How does a binder hold on to a surface where greasy side chains sit among charged ones? Covering nonpolar groups is favorable, but shutting a charge away from water is costly unless it finds a partner. That is the problem posed by this site on the chromophore lyase CpcT/CpeT from Prochlorococcus. Nothing here has been tested for binding: every structure and outcome is a computed prediction.

The target sequence: MNGEHDKKITRFLNTLCGSYSNKKQAQKQPKVYAHINIYFRLLPWELFQSISLYSEQSYNYSPWSPYRQAVHKLSTDENNLLLENYEIYPSERFAGAGFNKQILLSIKKENLLIRKNCQMKFKEISKGTYVGSLKKAGKCIVERDGRKTYLVSKVKFNKSKFKTIDQGFDIETNKRLWGLEDGFFEFEKIR

The starting design, a helical minibinder of 90 residues: MADDDDDDDDRDRRRRRRRRRRFRDDDEDEYEEEELEIMIAILKRRLARLKKKLSSPDSGGSGPKETKAQIKYLKSQLKFLLAIYKGMQR

Predicted structure:
Amino acid sequence: MNGEHDKKITRFLNTLCGSYSNKKQAQKQPKVYAHINIYFRLLPWELFQSISLYSEQSYNYSPWSPYRQAVHKLSTDENNLLLENYEIYPSERFAGAGFNKQILLSIKKENLLIRKNCQMKFKEISKGTYVGSLKKAGKCIVERDGRKTYLVSKVKFNKSKFKTIDQGFDIETNKRLWGLEDGFFEFEKIR
Amino acid sequence: MADDDDDDDDRDRRRRRRRRRRFRDDDEDEYEEEELEIMIAILKRRLARLKKKLSSPDSGGSGPKETKAQIKYLKSQLKFLLAIYKGMQR
């Protein structure tokens, strides 16, 4: 039934969109976890003629200098929700779009470049609880400090919490070059 | 803005509510606006899928008359939701 499919997408969007902070985690272990804010915001339909989101991540002390910005175009397959990821250029122009609607609405398609092989796949493991990972393991290349790494990204979230870990591994040696060795960043949804 | 200082107190729970913030003023308006934005996006998605169904010579499902009627109905719903959304912004 088409209504059930729409309800699943509606639930996913209502669960993911909003603002998030790991303040409690950062206060408890400040030498391990920086205090970070995350935003996920719905973009106008007209950008892709489909549902898409903007996200940004920043250190709490530098909200106008996010270290990660992305646009995510939603699609579906039989049992999964898929987010196709795009980089945004020039990134500084759109800093703060996570909490400033005027900047958010200024994002245009010509500002976006697809991140090859970096599509994320999300599964609803119980009602309102999602896990996500890269659809193509080992294929999403992220350059860091002049070195090519492949990304391993794992996410789990529900309406109150968002847990994530991103790690980069050397494409030749498979040694972890960046990201936490273990554990997760643990965010609470603020809204 | 409603948060006053907390007449309810609650709570522990949802805190939300404090104010919760809850509450009653800017936070509630943002929550309602975001929910409405999502509803509008879902409706636009449904319209796009139905319009594709009309363009496909191979789709045999419900007939074109039913699909056109559904599109007309959803367009009127979208117009209504967009009017509500515009009202929330001023």
């Amino acid at each position: 039934m088409n209504g059930e499919h729409d309800k699943k997408i509606t639930r996913f969007l209502n669960t993911l969109c909003g603002s998030y902070s790991n303040k409690k985690q950062a206060q408890k272990q400040p030498k391990v976890y920086a205090h970070i804010n995350i935003y996920f915001r719905l973009l106008p339909w007209e950008l892709f003629q489909s549902i898409s989101l903007y996200s940004e991540q920043s250190y709490n002390y530098s909200p106008w200098s996010p270290y990660r910005q992305a646009v995510h175009k939603l699609s579906t397959d039989e049992n999964n929700l898929l987010l196709e990821n795009y980089e945004i250029y020039p990134s500084e122009r759109f800093a703060g779009a996570g909490f400033n609607k005027q900047i958010l609405l200024s994002i245009k398609k010509e500002n976006l470049l697809i991140r090859k092989n970096c599509q994320m796949k999300f599964k609803e493991i119980s009602k309102g609880t999602y896990v996500g990972s890269l659809k193509k393991a080992g294929k999403c290349i992220v350059e860091r400090d002049g070195r090519k790494t492949y990304l391993v990204s794992k996410v789990k979230f529900n309406k109150s919490k968002f847990k994530t870990i991103d790690q980069g591994f050397d494409i030749e040696t498979n040694k972890r070059l960046w990201g936490l060795e273990d554990g997760f960043f643990e965010f609470e949804k603020i809204r | 803005m409603a948060d006053d200082d907390d007449d309810d107190d609650d709570r522990d729970r949802r805190r939300r509510r404090r104010r919760r913030r809850r509450f009653r003023d800017d936070d509630e308006d943002e929550y309602e606006e975001e929910e409405l934005e999502i509803m509008i996006a879902i409706l636009k998605r449904r319209l796009a899928r139905l319009k594709k169904k009309l363009s496909s010579p191979d789709s045999g499902g419900s007939g074109p008359k039913e699909t056109k009627a559904q599109i007309k109905y959803l367009k009127s719903q979208l117009k209504f939701l967009l009017a509500i959304y515009k009202g929330m912004q001023r």

Each mutant is built from the best design so far, called the incumbent, and compared with it. All changes are in the binder, and in its second helix unless noted.

What does Ile38Tyr/Ala41Met do to the starting design? It comes out far behind in the prediction. Binder Ile38 originally rests against the target's Thr10, Leu13 and Asn14, while binder Ala41 just grazes target Leu42, Trp45 and Ile51. Two larger side chains may crowd this face, but the mutant cannot be placed reliably, so its contacts are unknown.

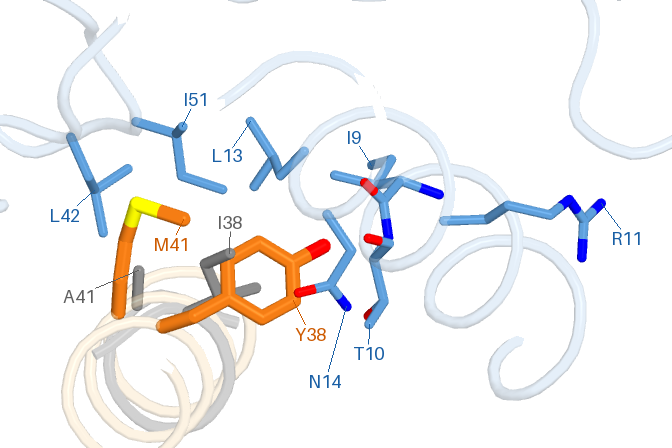
Ile38Tyr/Ala41Met overlaid on the incumbent's pose near target Thr10, Leu13 and Leu42, with old side chains gray, new ones orange and target residues blue. The close-ups each come from a single predicted structure, whose polar contacts are dashed; some don't hold up in repeat predictions, and the text doesn't count them.

How does Glu37Leu/Ile42Arg fare? Predicted affinity falls sharply, and no dependable binding position emerges. Binder Glu37 had formed a salt bridge with target Lys101, which leucine cannot do. Binder Ile42 had touched target Asp6 and Ile9; arginine might suit the acid, but probably makes a poor neighbor for the isoleucine.

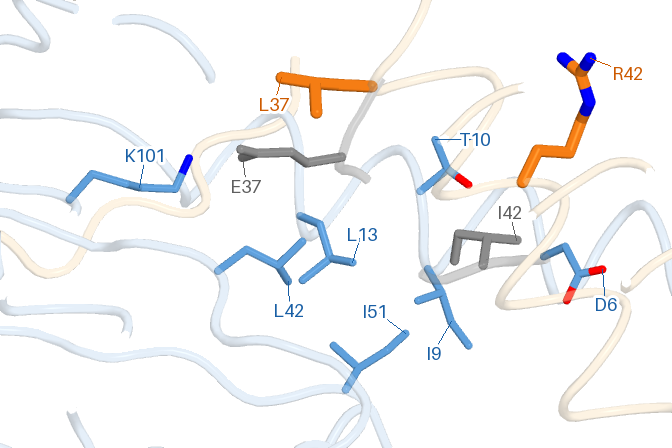
Glu37Leu/Ile42Arg overlaid on the incumbent's pose, with target Asp6, Ile9 and Lys101.

What about Ile42Thr/Arg49Ile? This mutant also lands far behind in the prediction, its placement uncertain. Binder Arg49 had no lasting contact to lose, so suspicion falls on position 42, where threonine offers target Ile9 less hydrocarbon and brings a hydroxyl. The two changes are not separated, however.

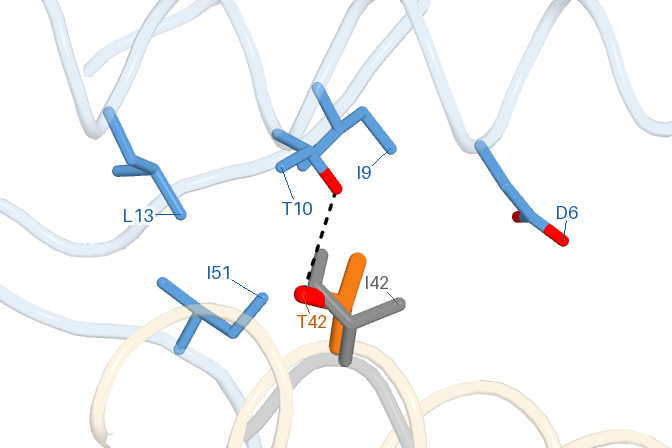
Ile42Thr beside target Asp6, Ile9 and Leu13.

Where does Glu37Gln/Ile38Thr lead? To a large fall in predicted affinity. Glutamine removes the charge that paired with target Lys101, and threonine puts a polar group where isoleucine met target Leu13. Either could be costly, and there is no trustworthy model of the complex to tell them apart.

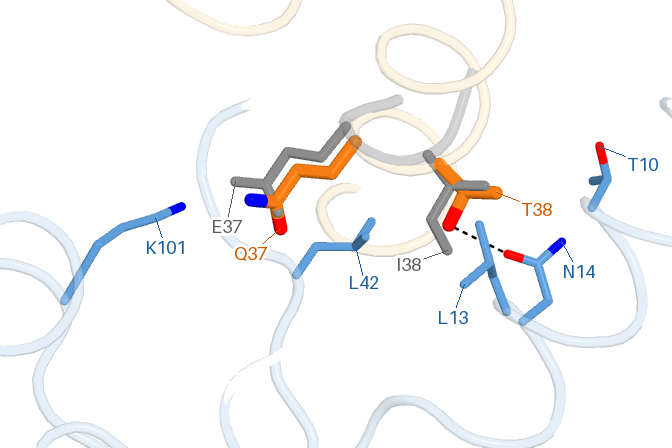
Glu37Gln/Ile38Thr with target Thr10, Leu13, Asn14 and Lys101.

What happens with Tyr31Glu/Arg46Leu? The mutant comes out far behind in the prediction and docks differently. Binder Arg46 had lain against target Asp6 and paired with its charge, whereas Leu46 finds no regular partner. Position 31 stays clear of the target with either side chain. The lost salt bridge is a plausible cause, though an indirect effect of replacing the tyrosine remains possible.

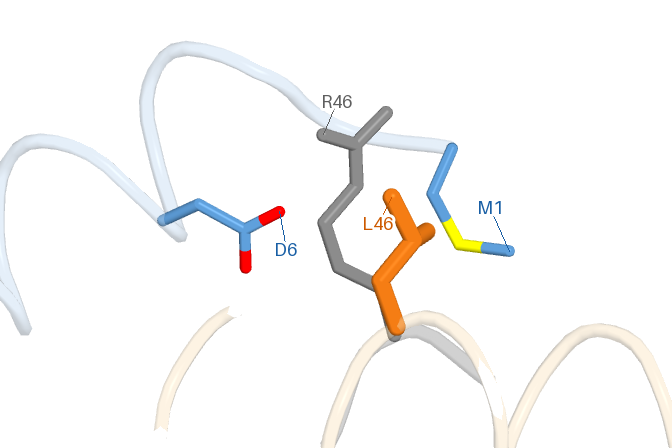
Arg46Leu near target Met1 and Asp6.

How does the design respond to Ala41Trp/Ile42Trp? Its predicted affinity falls steeply. The alanine had only brushed the patch around target Trp45, and the isoleucine had sat against target Asp6 and Ile9. Two adjacent indole rings may be too bulky to let the helix settle, though no credible complex is available to show a clash.

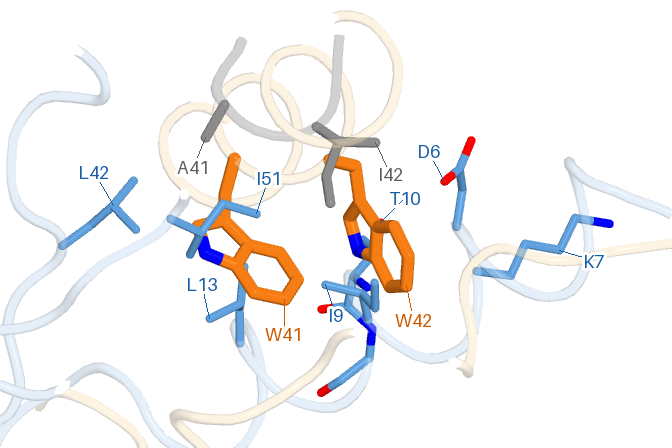
Ala41Trp/Ile42Trp overlaid on the incumbent's pose, with target Asp6, Ile9, Leu42 and Ile51.

What comes of Ile38Ser/Arg45Glu? The prediction puts it far behind, with no reliable placement, so the starting design remains the incumbent. Serine gives up most of the hydrocarbon that met target Leu13. Binder Arg45 had paired with target Asp6 and leaned on target Ile9 and Trp45; a glutamate there could repel that aspartate.

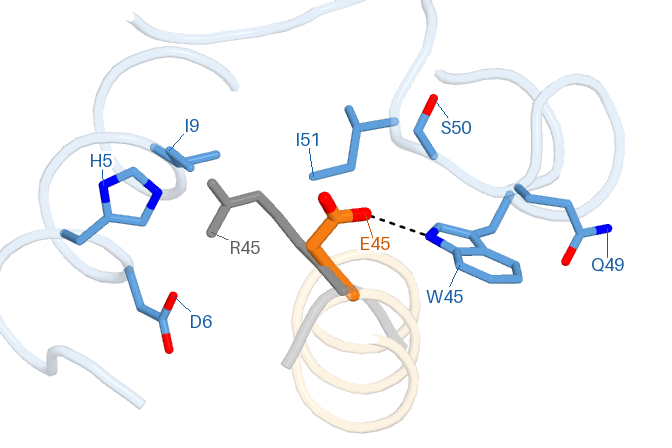
Arg45Glu among target Asp6, Ile9 and Trp45.

What is the effect of Lys44Gln/Arg45Ser? It comes out ahead in the prediction and becomes the incumbent. Both new residues still touch target Trp45, but position 44 loses its salt bridge to target Glu46, and position 45 loses target Asp6 and Ile9. As the binder repositions, its Glu34 also slips off target Cys17. These losses do not explain the gain. Perhaps shorter, neutral side chains fit more comfortably around the tryptophan.

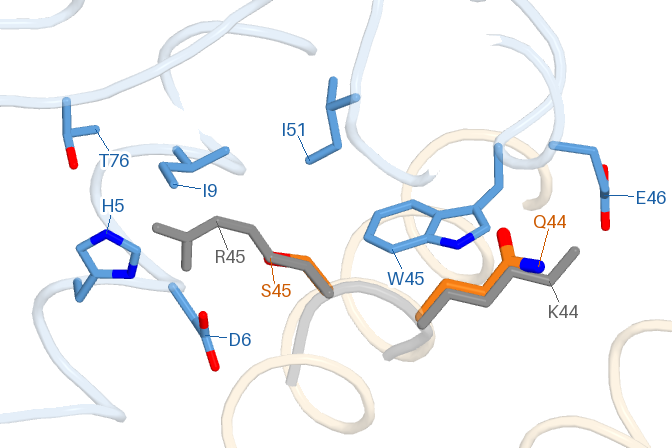
Lys44Gln/Arg45Ser with target Asp6, Ile9, Trp45 and Glu46.

What follows from Gln44Glu, paired with Tyr85Asn in the third helix? Predicted affinity falls. Binder Glu44 keeps the contact with target Trp45 but brings a negative charge close to target Glu46. Asn85 loses the hydrogen bond that the tyrosine made to target Lys101. Together these probably outweigh what a shift in position adds: a salt bridge from binder Glu30 to target Arg41, and contact between binder Ala41 and target Leu42.

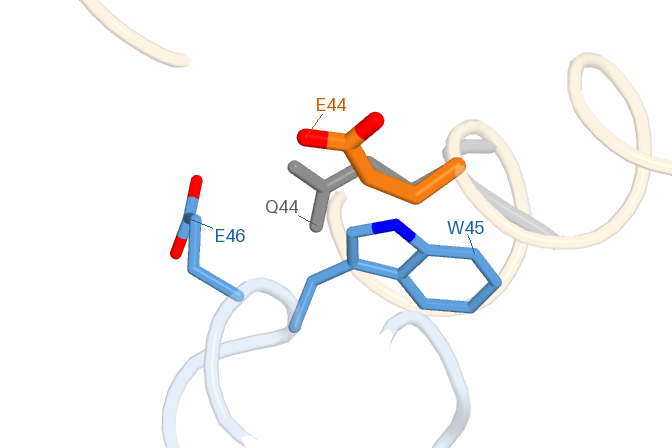
Gln44Glu next to target Trp45 and Glu46.

How does Glu34Gln/Ile38Val compare? Predicted affinity rises, and both changes are carried forward. Binder Glu34 had paired with target Arg41; Gln34 instead nestles against target Cys17 and hydrogen-bonds to its backbone. An amide can donate such a bond, which a carboxylate cannot. With the binder resettled, Val38 reaches target Thr10 as well as Leu13 and Asn14, the pair that Ile38 touched in the incumbent. Either change could account for the gain.

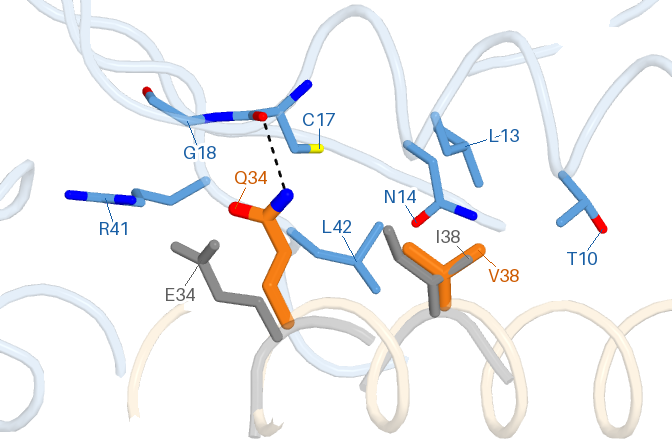
Glu34Gln/Ile38Val with target Thr10, Leu13, Asn14, Cys17 and Arg41.

What does Tyr31Asp/Val38Ser bring? A large drop in predicted affinity, and no convincing docked position. Binder Tyr31 had made no consistent contact, while Val38 had covered target Thr10, Leu13 and Asn14. Like the earlier serine and threonine mutants, this suggests that position 38 needs a nonpolar side chain, although each carried a second change.

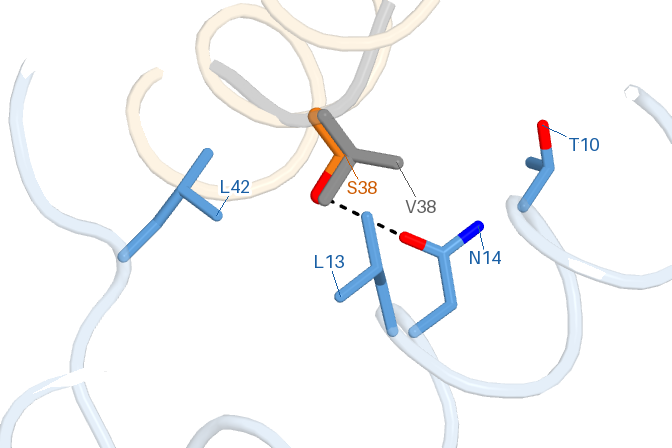
Val38Ser facing target Thr10, Leu13 and Asn14.

How about Glu35Arg/Ala41Leu? This mutant moves ahead in the prediction and takes over as incumbent. Binder Ala41 had been resting on target Ile51 alone, whereas Leu41 spans target Leu42, Trp45 and Ile51. Position 35 only skims target Asn14 before and after, and binder Val38 loses touch with that residue. Fuller coverage of the hydrophobic patch is the likeliest explanation, though the leucine is not tested alone. Methionine and tryptophan here may have fitted less well, or been undone by their companion changes.

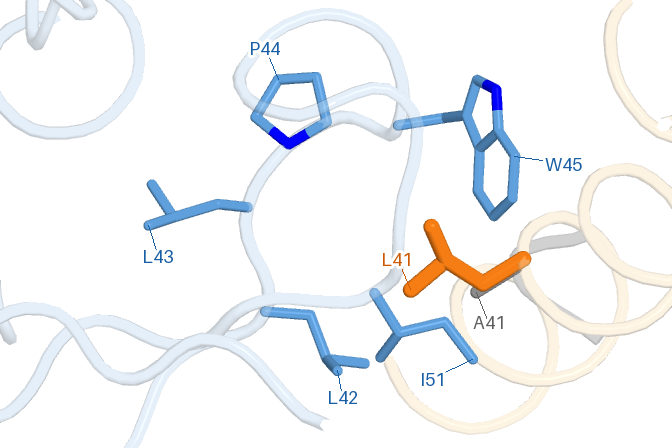
Ala41Leu beside target Leu42, Trp45 and Ile51.

What results from Ala2Leu, in the opening loop, together with Glu37Tyr? Predicted affinity holds about level, and the incumbent stays. Binder position 2 remains away from the target. Tyr37 trades the salt bridge with target Lys101 for contact with target Leu42, and binder Val38 regains target Asn14. The exchange appears even, so the earlier losses with leucine and glutamine at 37 need not reflect a requirement for charge.

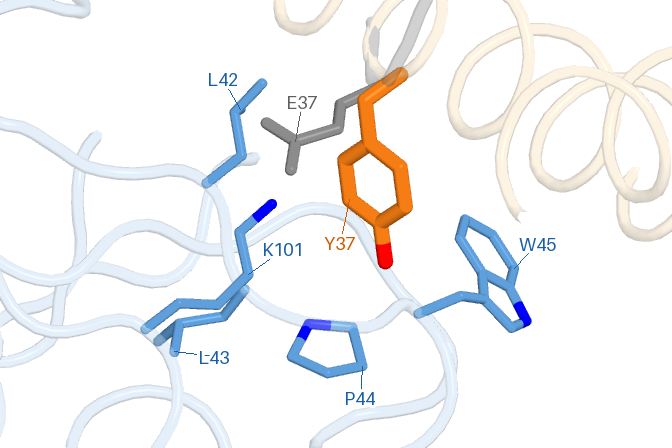
Glu37Tyr with target Leu42 and Lys101.

What does the prediction make of Ile42Val, combined with Gln77Tyr in the third helix? It finds little difference, and neither change is kept. Binder Val42 still touches target Asp6 but no longer Ile9, while a shift returns binder Val38 to target Asn14. Position 77 has no persistent contact either way. A smaller nonpolar residue therefore seems tolerable at 42.

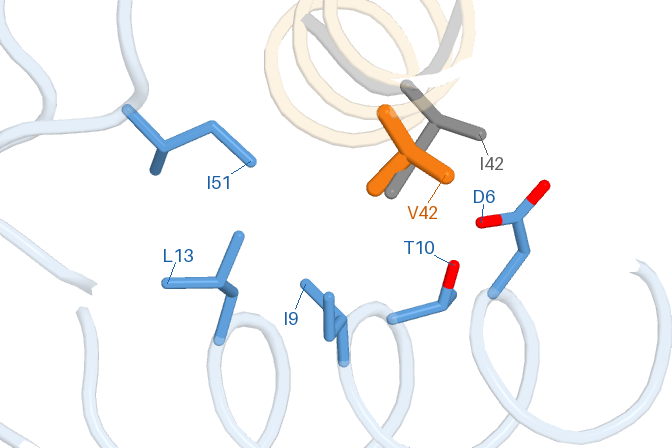
Ile42Val near target Asp6 and Ile9.

How does Tyr31Gln/Leu41Glu turn out? It falls far behind in the prediction. Binder Glu41 keeps the leucine's neighbors, target Leu42, Trp45 and Ile51, and adds a hydrogen bond to the backbone of Trp45. Binder Val38 gains target Asn14 and Leu42, and Gln31 grazes target Arg191, where the tyrosine had no regular partner. The extra contacts probably cannot repay the cost of burying a carboxylate among hydrophobic groups. Still, every mutant that replaces Tyr31 fares badly, so that change may contribute.

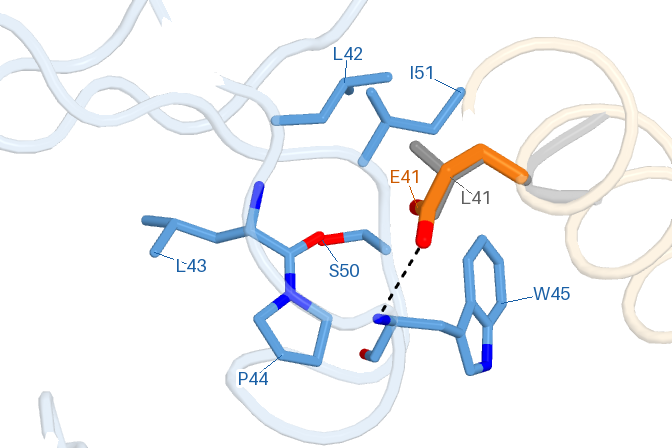
Leu41Glu among target Leu42, Trp45 and Ile51.

The best design overall carries Glu34Gln/Glu35Arg/Ile38Val/Ala41Leu/Lys44Gln/Arg45Ser. It comes out far ahead of the start in the prediction, with a confidently modelled interface.

Its sequence: MADDDDDDDDRDRRRRRRRRRRFRDDDEDEYEEQRLEVMILILQSRLARLKKKLSSPDSGGSGPKETKAQIKYLKSQLKFLLAIYKGMQR

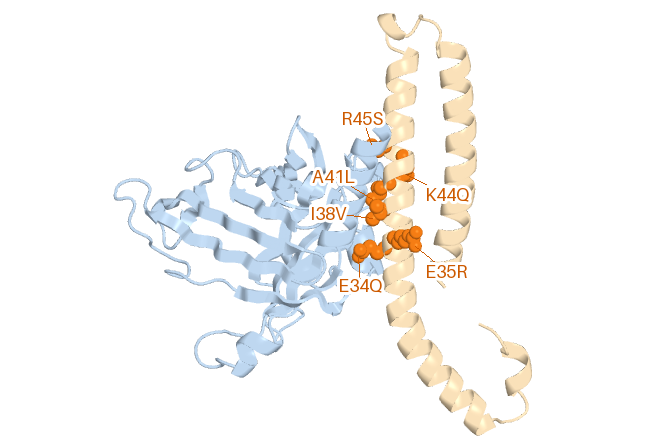
The whole final complex, with the target pale blue, the binder pale orange and side chains that differ from the start as orange spheres.

For this target, the predictions favor a helix with a center of modest aliphatic side chains: valine at binder position 38 against target Thr10 and Leu13, leucine at 41 across target Leu42, Trp45 and Ile51, and isoleucine or valine at 42 by target Asp6. Around target Trp45 they favor neutral residues, namely binder Gln44, Ser45 and Ala48. Glutamine at 34 suits the backbone of target Cys17.

At the edges, the favored design pairs binder Arg46 and Arg49 with target Asp6, and binder Glu33, Glu37 and Tyr85 with target Lys101, though tyrosine also serves at 37. Since changes always came in pairs, the warnings are inferences: avoid polar residues at 38 and 42, aromatic bulk in the center, a buried charge at 41, and acids at 44 or 45 near the target's own. Replace Tyr31 or Arg46 with caution, and judge each contact by its chemical surroundings, because an added hydrogen bond or salt bridge need not raise predicted affinity.